# Fitting a nanobody to a Micromonospora STAS domain

An arginine projected from one of the target's helices and met a pair of aspartates on the starting nanobody. The rest of the site was mostly helical, mixing aliphatic and polar side chains, with a phenylalanine in a loop. The target was a STAS domain-containing protein from Micromonospora. All structures and outcomes here were predicted by computer, and none was tested in the laboratory.

Target sequence: MSAQLLVIEVDRHDAGRAELRLTGDLDFDSSPELIDVVAALRRDGYQQFVIDLSGVGLCDSSGLSALVVAYRGGSAPLRLTGVNPTLRQLLDRTGLAELLKLPLAAGDDVQAAG

Starting nanobody: EVQLVESGGGLVQAGGSLRLSCAASGRTLSNYIVGWFRQAPGKERTFVARIFIDDGSTYYADSVKGRFTISRDNAKNTVYLQMNSLKPEDTAIYYCAALGLSYDDPAELYWGQGTQVTVSS

The predicted pose of the binder on its target:
Amino acid sequence: MSAQLLVIEVDRHDAGRAELRLTGDLDFDSSPELIDVVAALRRDGYQQFVIDLSGVGLCDSSGLSALVVAYRGGSAPLRLTGVNPTLRQLLDRTGLAELLKLPLAAGDDVQAAG
Amino acid sequence: EVQLVESGGGLVQAGGSLRLSCAASGRTLSNYIVGWFRQAPGKERTFVARIFIDDGSTYYADSVKGRFTISRDNAKNTVYLQMNSLKPEDTAIYYCAALGLSYDDPAELYWGQGTQVTVSS
Repeated sequence: MSAQLLVIEVDRHDAGRAELRLTGDLDFDSSPELIDVVAALRRDGYQQFVIDLSGVGLCDSSGLSALVVAYRGGSAPLRLTGVNPTLRQLLDRTGLAELLKLPLAAGDDVQAAG
Repeated sequence: EVQLVESGGGLVQAGGSLRLSCAASGRTLSNYIVGWFRQAPGKERTFVARIFIDDGSTYYADSVKGRFTISRDNAKNTVYLQMNSLKPEDTAIYYCAALGLSYDDPAELYWGQGTQVTVSS
């Protein structure tokens, strides 16, 4: 089995901020854990989330779906950090980078054209 | 599994209108995000619009805001793209894509085969 178990570490901060550090694979089997952790933090009054993906090896379509579900579960911004180039391309090709409000990695003029 | 078939493309004069359809079969799209994308000649595929099927909420690329409207007809398992005030730069192959948002089953990203839109000046 080459799949890596997902570990989610939660750092709680002042002003309703939480940081989640993900290590392992974000796929069909692990996605419910991410969704449940974010939902529980929202119930506890946390409004702003940073999800650090630098430790994520694989992210398939189920993993993308989980990020969308996590984004939709609240009214506050959800920010992603540590997005590797392969995952960045997948998010861009699916239009999910715009949904998730990821900063552009390079000087792409699509949004800068004015 | 889901099959997506785009239709409604064609040749239209600048300033004209077209309505594209994305008909889904195999599964009902009840808990899906559906998007329209386009690929102009020699360019990469780019995002146009998306809709969440469950609540109908929408989002548009800046280049099409105010001119294009994405909508759904759940009874027909179909998503539409109404394109008004068409410009030559809208010329492209238009694709629809669907991603399931339920984690009861593995999600898969489905793409249609595309429909050509050509806007003449």

Residues are numbered sequentially along each chain, not by an antibody scheme, and both chains had a Leu99. The binder's CDR2 loop held target Arg72 through salt bridges from Asp54 and Asp55 and packing from Phe52. CDR3 lay along the target helix carrying Ser61 to Val68 and reached target Phe28, Pro32 and Ile35. Framework residues Phe37 and Phe47 covered target Thr94, Gly95 and Glu98.

A script mutated the binder, building each variant from the best design so far, called the baseline.

## 1. Positions 52, 59, 103 and 106

The combination of p.Phe52Ile, p.Tyr59Trp, p.Tyr103Ile and p.Pro106His was strongly disfavored by the calculation. Binder Phe52 had rested against target Val68, Arg72 and Leu99, and binder Tyr103 against target Pro32 and Ile35. Isoleucine lacks the broad face of either ring, a plausible cost, but no reliable complex emerged to show which mutation mattered.

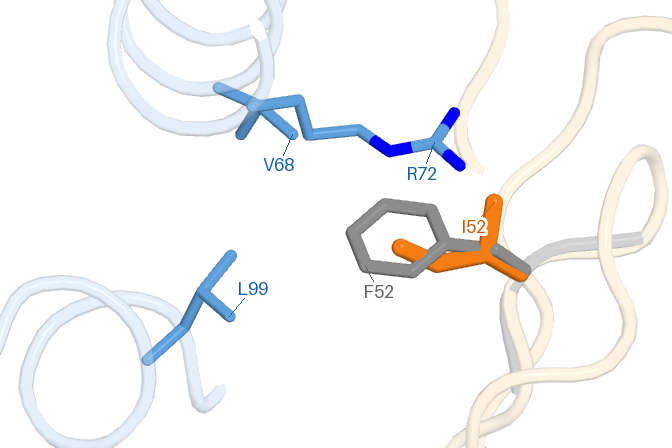
The p.Phe52Ile mutation overlaid on the earlier pose, with the old side chain gray, the new one orange, and target Val68, Arg72 and Leu99 blue. These views use one predicted model apiece and draw its polar contacts as dashes; only those that persist from model to model count as bonds in the text.

## 2. Position 104

With p.Asp104Met, predicted binding was essentially unchanged, and the starting design remained the baseline. Both side chains only grazed target Phe28, which suggested that neither the charge nor the added hydrophobic surface contributed much.

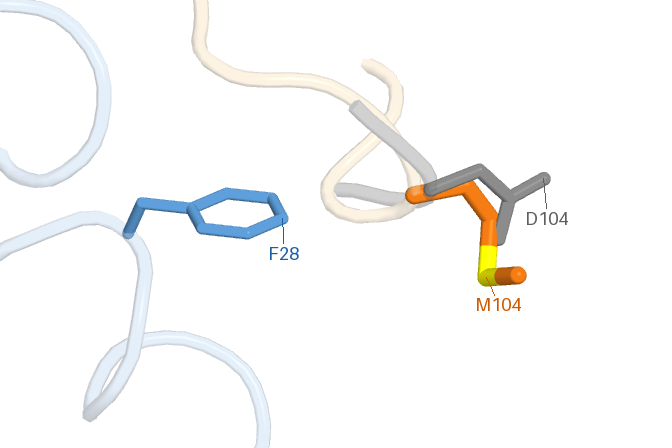
The p.Asp104Met mutation beside target Phe28.

## 3. Position 50

The mutation p.Arg50Tyr improved predicted binding and was carried forward. In CDR2, the arginine had packed against target Leu99. Tyrosine kept that contact, added target Leu96 and hydrogen-bonded to the backbone of target Thr94, while binder Leu101 gained target Val69. A ring tipped with a hydroxyl probably suited these leucines and the nearby backbone better than a charged side chain did.

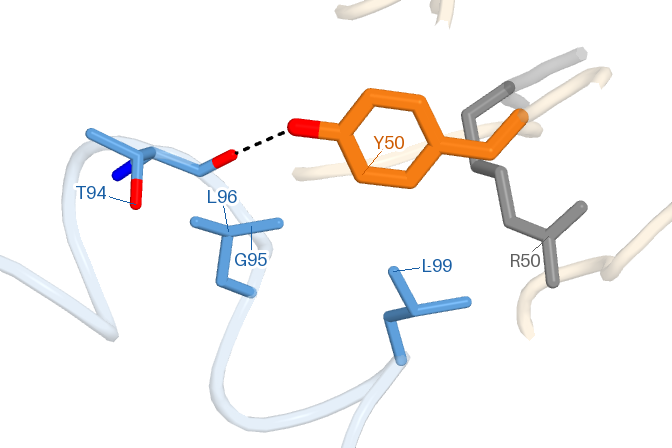
The p.Arg50Tyr mutation with target Thr94, Gly95, Leu96 and Leu99.

## 4. Positions 104, 105 and 108

Together, p.Asp104Gly, p.Asp105Glu and p.Glu108Phe were favored by the calculation and entered the baseline. All three CDR3 positions stayed at the fringe of the interface, and the gains appeared in their neighbors. Binder Tyr103 now packed against and hydrogen-bonded to target Asp36, and binder Ala107 added a backbone hydrogen bond to target Ser61. The loop may have settled better with more flexibility or less negative charge, though no single mutation could be credited.

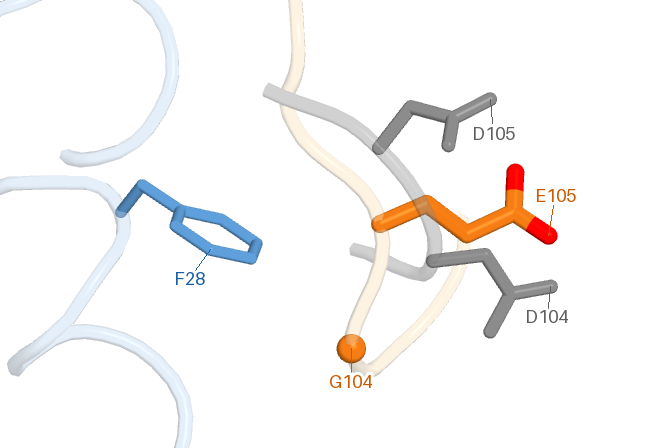
The p.Asp105Glu and p.Asp104Gly mutations near target Phe28.

## 5. Positions 50, 57, 59 and 106

A variant carrying p.Tyr50Asn, p.Ser57Ile, p.Tyr59Phe and p.Pro106Phe was expected to be a much weaker binder. Its Asn50 kept the hydrogen bond to target Thr94 but lost the packing against target Gly95 and Leu96. Its Phe59 lacked the hydroxyl that had bonded to the backbone of target Glu98. Binder Phe106 touched far more of the target than proline had, so a wider footprint at one position did not guarantee a better design.

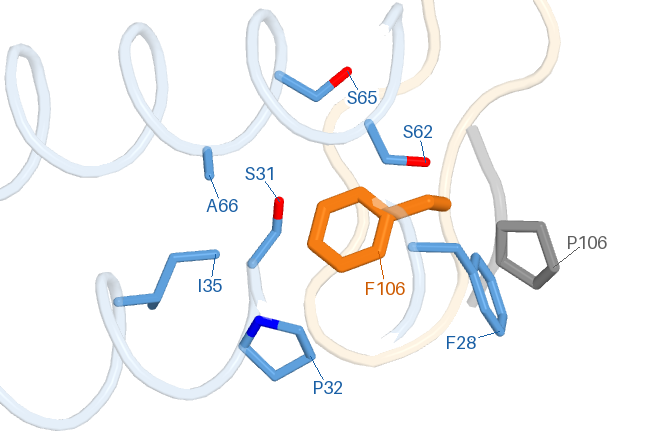
The p.Pro106Phe mutation among target Phe28, Ser31, Pro32, Ile35, Ser62, Ser65 and Ala66.

## 6. Positions 52, 54, 59 and 107

After p.Phe52Gln, p.Asp54Tyr, p.Tyr59Glu and p.Ala107Ser, predicted binding was sharply reduced. The nanobody could not be placed with confidence, leaving the cause open. The mutations removed both a ring and a carboxylate that had engaged target Arg72, and put a negative charge at a position that had contacted target Glu98.

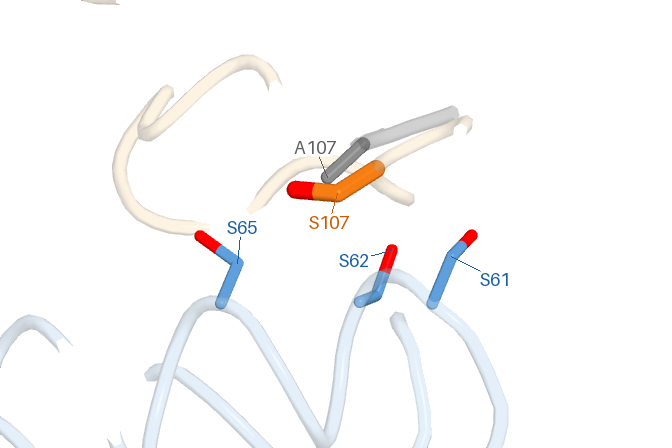
The p.Ala107Ser mutation overlaid on the earlier pose, with target Ser61, Ser62 and Ser65.

## 7. Positions 50, 103 and 107

The set p.Tyr50Leu, p.Tyr103Phe and p.Ala107Asn was heavily disfavored by the calculation. Binder Leu50 and Phe103 still found packing partners, but the tyrosines' hydrogen bonds to target Thr94 and Asp36 were gone. Binder Asn107 kept the backbone bond to target Ser62 and lost the one to Ser61. Hydrophobic contact apparently could not replace these polar links.

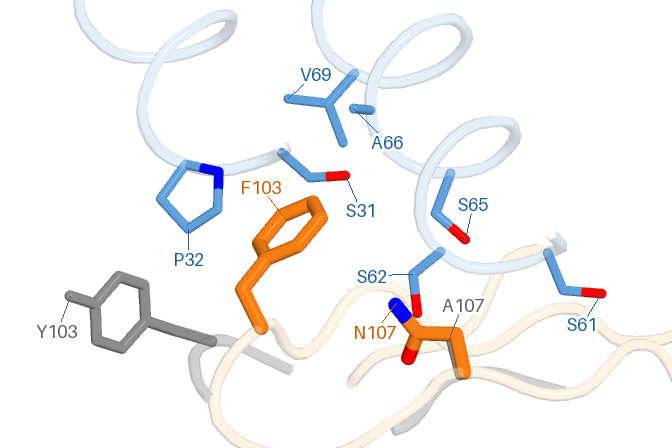
The p.Tyr103Phe and p.Ala107Asn mutations, with the old binder overlaid on the new pose, near target Ser31, Pro32, Ser61, Ser62 and Ser65.

## 8. Positions 50, 104 and 109

Introducing p.Tyr50Asn, p.Gly104Tyr and p.Leu109Gly greatly reduced predicted binding. Binder Asn50 bonded to the backbone of target Gly95 without the ring's packing, while binder Gly109 made no lasting contact and Tyr104 only brushed target Phe28. Elsewhere, binder Phe52 lost target Val68, and binder Leu99 lost target Ser61 and Leu64. The interface seemed to have loosened beyond the mutated sites.

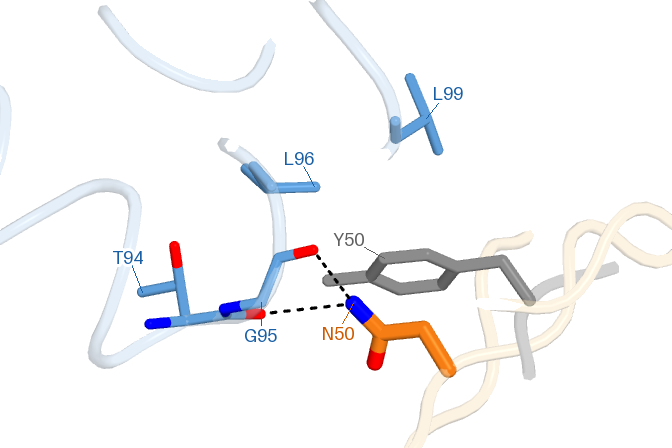
The p.Tyr50Asn mutation with target Thr94, Gly95, Leu96 and Leu99.

## 9. Positions 103, 107 and 109

With p.Tyr103His, p.Ala107Leu and p.Leu109Phe, the nanobody was expected to bind much more weakly. Its His103 gave up target Ile35 and Asp36 and engaged target Phe28, which binder Pro106 no longer packed against. Binder Leu107 lost the backbone bond to target Ser62. This reshuffling of CDR3 may have outweighed the new packing of binder Phe109 against target Thr94.

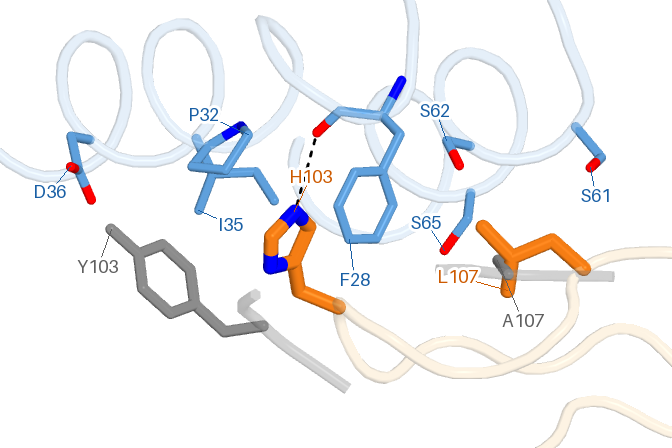
The p.Tyr103His and p.Ala107Leu mutations with target Phe28, Pro32, Ile35, Asp36, Ser61, Ser62 and Ser65.

## 10. Positions 33, 57, 100 and 109

With p.Ile33Leu, p.Ser57Gly, p.Gly100Asn and p.Leu109Trp, predicted binding was improved, and all four joined the baseline. Binder Trp109 packed against target Thr94 and Leu96, where leucine had made only glancing contact, and Leu33 in CDR1 settled against target Leu99. Binder Asn100 preserved the backbone bond to target Ser65, while binder Gly57 had no steady partner.

Fuller coverage of the target's leucines was a plausible reason, although the mutations were not separated. Binder Leu99 again lost target Ser61 and Leu64, so that loss could be tolerated.

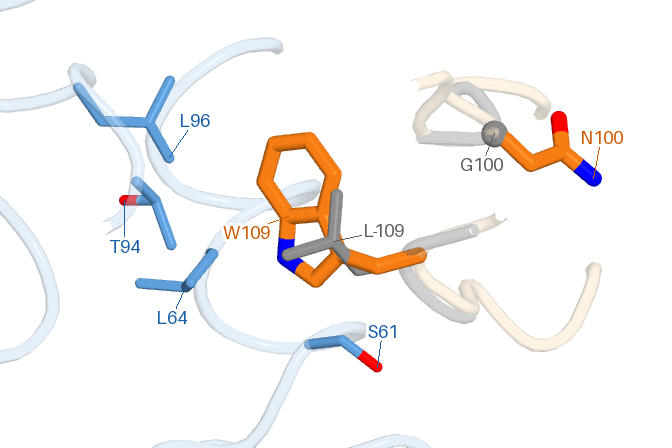
The p.Leu109Trp and p.Gly100Asn mutations with target Ser61, Leu64, Thr94 and Leu96.

## 11. Positions 50, 54 and 106

The trio p.Tyr50Asn, p.Asp54Tyr and p.Pro106Gln was strongly disfavored by the calculation, which found no dependable binding arrangement. The replaced residues had covered the target's leucines, formed a salt bridge with its Arg72 and leaned on its Phe28, respectively. Disturbing all these regions at once was probably too much.

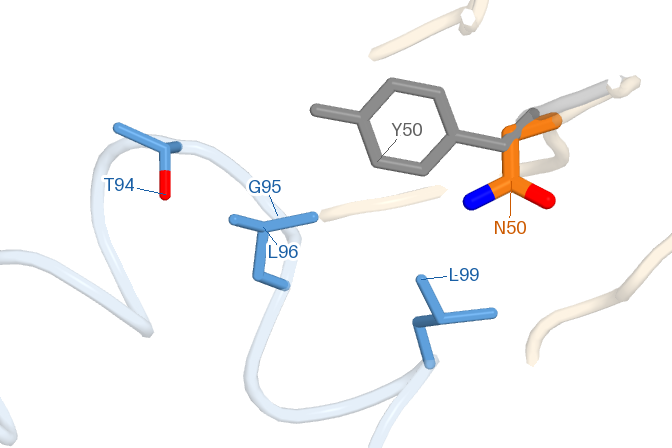
The p.Tyr50Asn mutation near target Thr94, Gly95, Leu96 and Leu99.

## 12. Positions 52, 101, 106 and 107

Combining p.Phe52Ser, p.Leu101Ile, p.Pro106Leu and p.Ala107Val reduced predicted binding severely. The new contacts were too uncertain to read. Serine removed the ring that had covered target Val68, Arg72 and Leu99. Isoleucine and valine branch close to the backbone and might have crowded CDR3 where it met the helix bearing target Ser62 and Ser65.

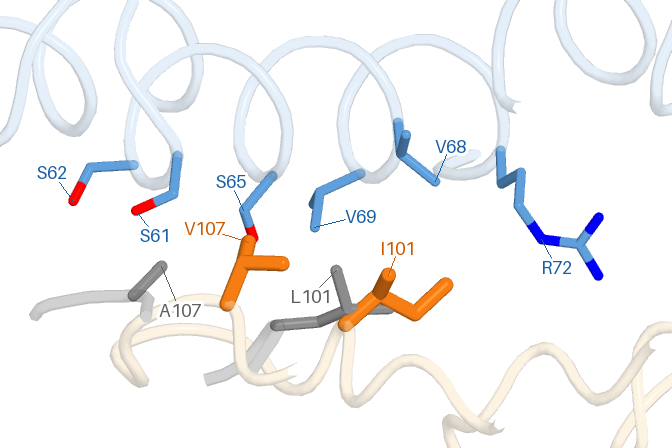
The p.Leu101Ile and p.Ala107Val mutations with target Ser61, Ser62, Ser65, Val68, Val69 and Arg72.

## 13. Positions 100, 103 and 104

The variant with p.Asn100Ser, p.Tyr103Gln and p.Gly104Pro was expected to be a weaker binder. Its Ser100 kept the backbone bond to target Ser65. Its Gln103 also bonded to that serine but abandoned target Pro32, Ile35 and Asp36, and binder Ala107 lost its bond to target Ser61. The missing ring, a loop stiffened by proline, or both could have been responsible.

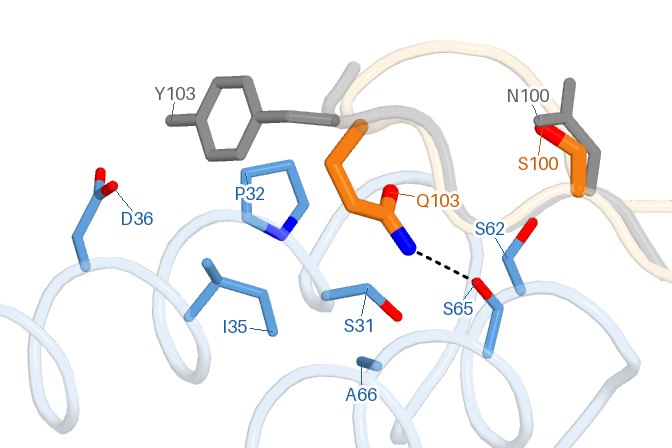
The p.Tyr103Gln and p.Asn100Ser mutations with target residues including Pro32, Ile35, Asp36 and Ser65.

## 14. Positions 52, 54, 55 and 103

Under p.Phe52Trp, p.Asp54Thr, p.Asp55Glu and p.Tyr103Gly, predicted binding fell steeply, and no trustworthy pose remained. The binder's main partners for target Arg72 had all changed, and glycine erased the side chain that had reached target Pro32, Ile35 and Asp36. Whether the milder glutamate substitution was acceptable alone remained unknown.

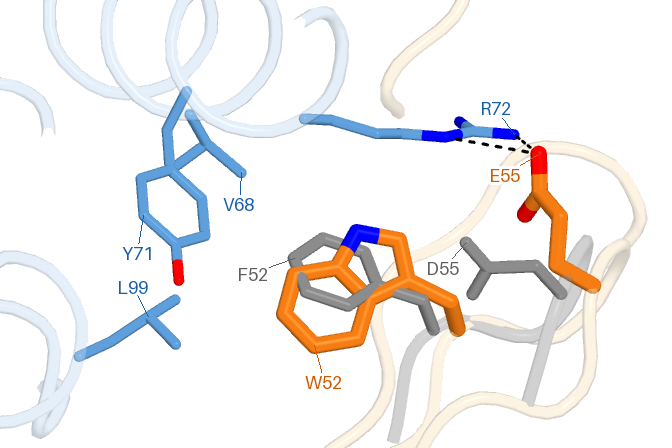
The p.Phe52Trp and p.Asp55Glu mutations with target Val68, Tyr71, Arg72 and Leu99.

## 15. Positions 50, 106, 108 and 109

The mutations p.Tyr50Val, p.Pro106Tyr, p.Phe108Ser and p.Trp109Thr were disfavored by a wide margin in the calculation. Binder Tyr50 and Trp109 had both engaged target Thr94 and Leu96. Their short replacements probably could not reach as far, although the modelled complex was too uncertain to confirm this.

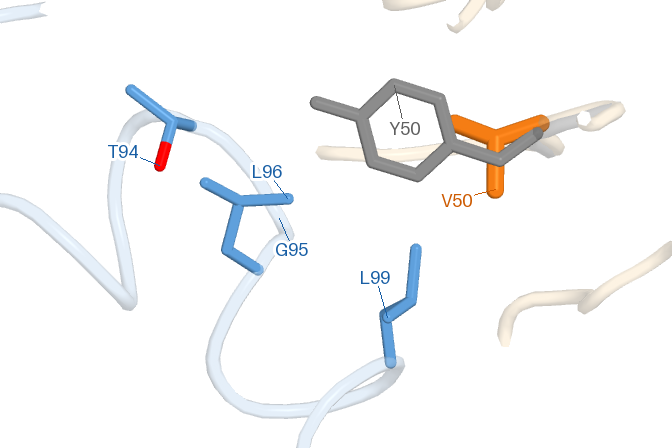
The p.Tyr50Val mutation overlaid on the earlier pose, with target Thr94, Gly95, Leu96 and Leu99.

## 16. Positions 33, 55 and 99

A nanobody bearing p.Leu33Met, p.Asp55Met and p.Leu99Ile was expected to be a far weaker binder and had no well-defined placement. Methionine could not replace the salt bridge from binder Asp55 to target Arg72. The other mutations reshaped side chains that had touched target Leu99 and Ser65, and may also have contributed.

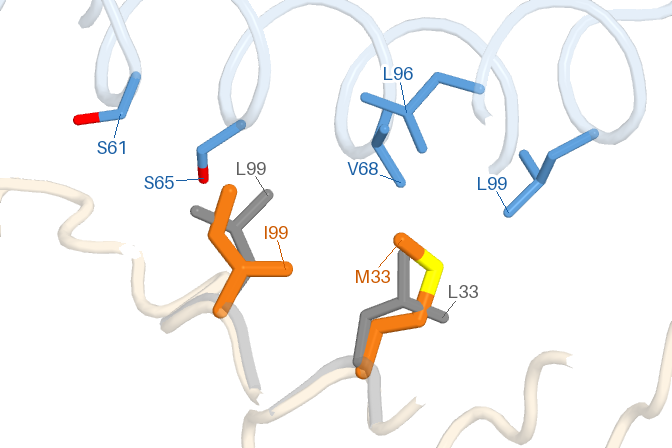
The p.Leu33Met and p.Leu99Ile mutations overlaid on the earlier pose, with target Ser61, Ser65, Val68, Leu96 and Leu99.

## 17. Position 99

On its own, p.Leu99Phe greatly reduced predicted binding and left no credible pose. Binder Leu99 had packed only against target Ser65, a modest contact that did not explain so large an effect. One possibility was that this part of CDR3 had no room for a rigid ring.

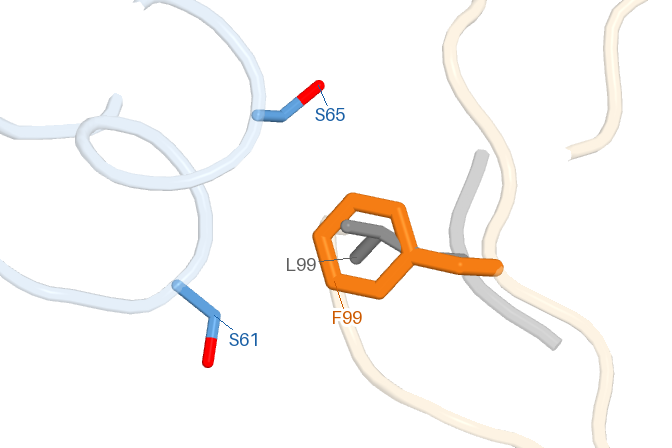
The binder's p.Leu99Phe mutation beside target Ser61 and Ser65.

## 18. Positions 33, 50, 54 and 99

The group p.Leu33Ile, p.Tyr50Arg, p.Asp54Arg and p.Leu99Ile was strongly disfavored by the calculation. The first two restored starting residues, giving up the tyrosine favored in variant 3. The third put a positive charge where aspartate had paired with target Arg72. Repulsion was plausible, but there was no reliable structure in which to check it.

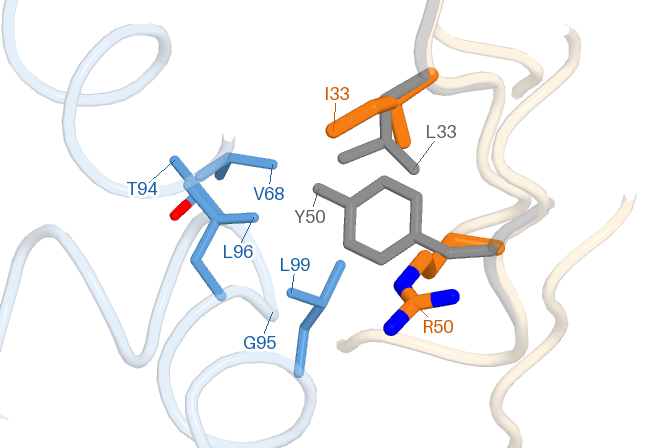
The p.Tyr50Arg and p.Leu33Ile mutations overlaid on the earlier pose, with target Val68, Thr94, Gly95, Leu96 and Leu99.

## 19. Position 104

The mutation p.Gly104Ala reduced predicted binding. Like glycine, alanine merely skimmed target Phe28, yet binder Tyr103 lost its hold on target Asp36, and binder Leu101 lost target Val69. Glycine may have allowed a loop shape that positioned these neighbors. That would also fit variant 2, where exchanging one non-glycine residue for another made little difference.

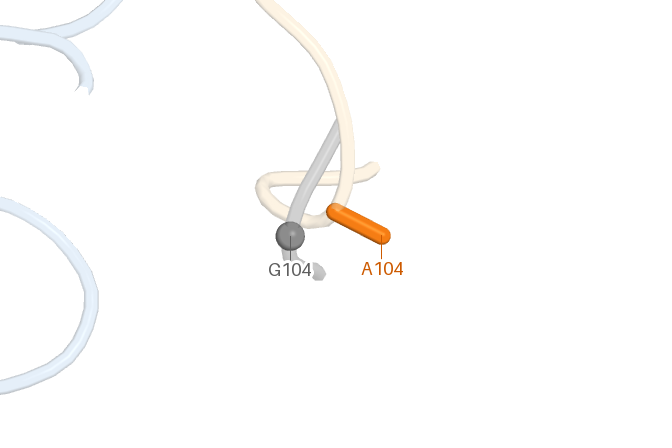
The p.Gly104Ala mutation, with no target residue near enough to be drawn.

## The resulting design and what the target wants

The best design was variant 10, which the calculation favored far above the start. It carried p.Ile33Leu, p.Arg50Tyr, p.Ser57Gly, p.Gly100Asn, p.Asp104Gly, p.Asp105Glu, p.Glu108Phe and p.Leu109Trp.

Final sequence: EVQLVESGGGLVQAGGSLRLSCAASGRTLSNYLVGWFRQAPGKERTFVAYIFIDDGGTYYADSVKGRFTISRDNAKNTVYLQMNSLKPEDTAIYYCAALNLSYGEPAFWYWGQGTQVTVSS

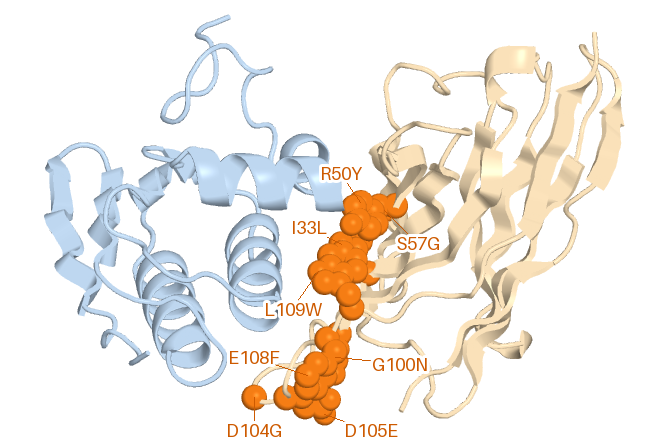
The whole final complex, with the target pale blue, the binder pale orange and the side chains that differ from the start as orange spheres.

The predictions favored broad hydrophobic coverage of the target from Thr94 to Leu99. Binder Tyr50, combining a ring with a hydrogen bond, had the clearest support, and was joined by Leu33, Phe37, Phe47, Tyr59 and Trp109. Around target Arg72, the favored designs kept the aromatic Phe52 and the acidic Asp54 and Asp55, though these were only ever mutated in combinations.

In CDR3, the predictions favored Leu101 against target Val68 and Val69, Tyr103 reaching target Asp36, and Pro106 against target Phe28. Binder Asn100 and the small Ala107 supplied backbone hydrogen bonds to the target's serines, and glycine was preferred at binder position 104, probably for loop shape.

Single mutations argued against phenylalanine at binder position 99 and alanine at 104. With less certainty, the combined mutations argued against shrinking the binder's interface rings, removing its tyrosine hydroxyls, enlarging its Pro106 or Ala107, or giving up the negative charges beside target Arg72.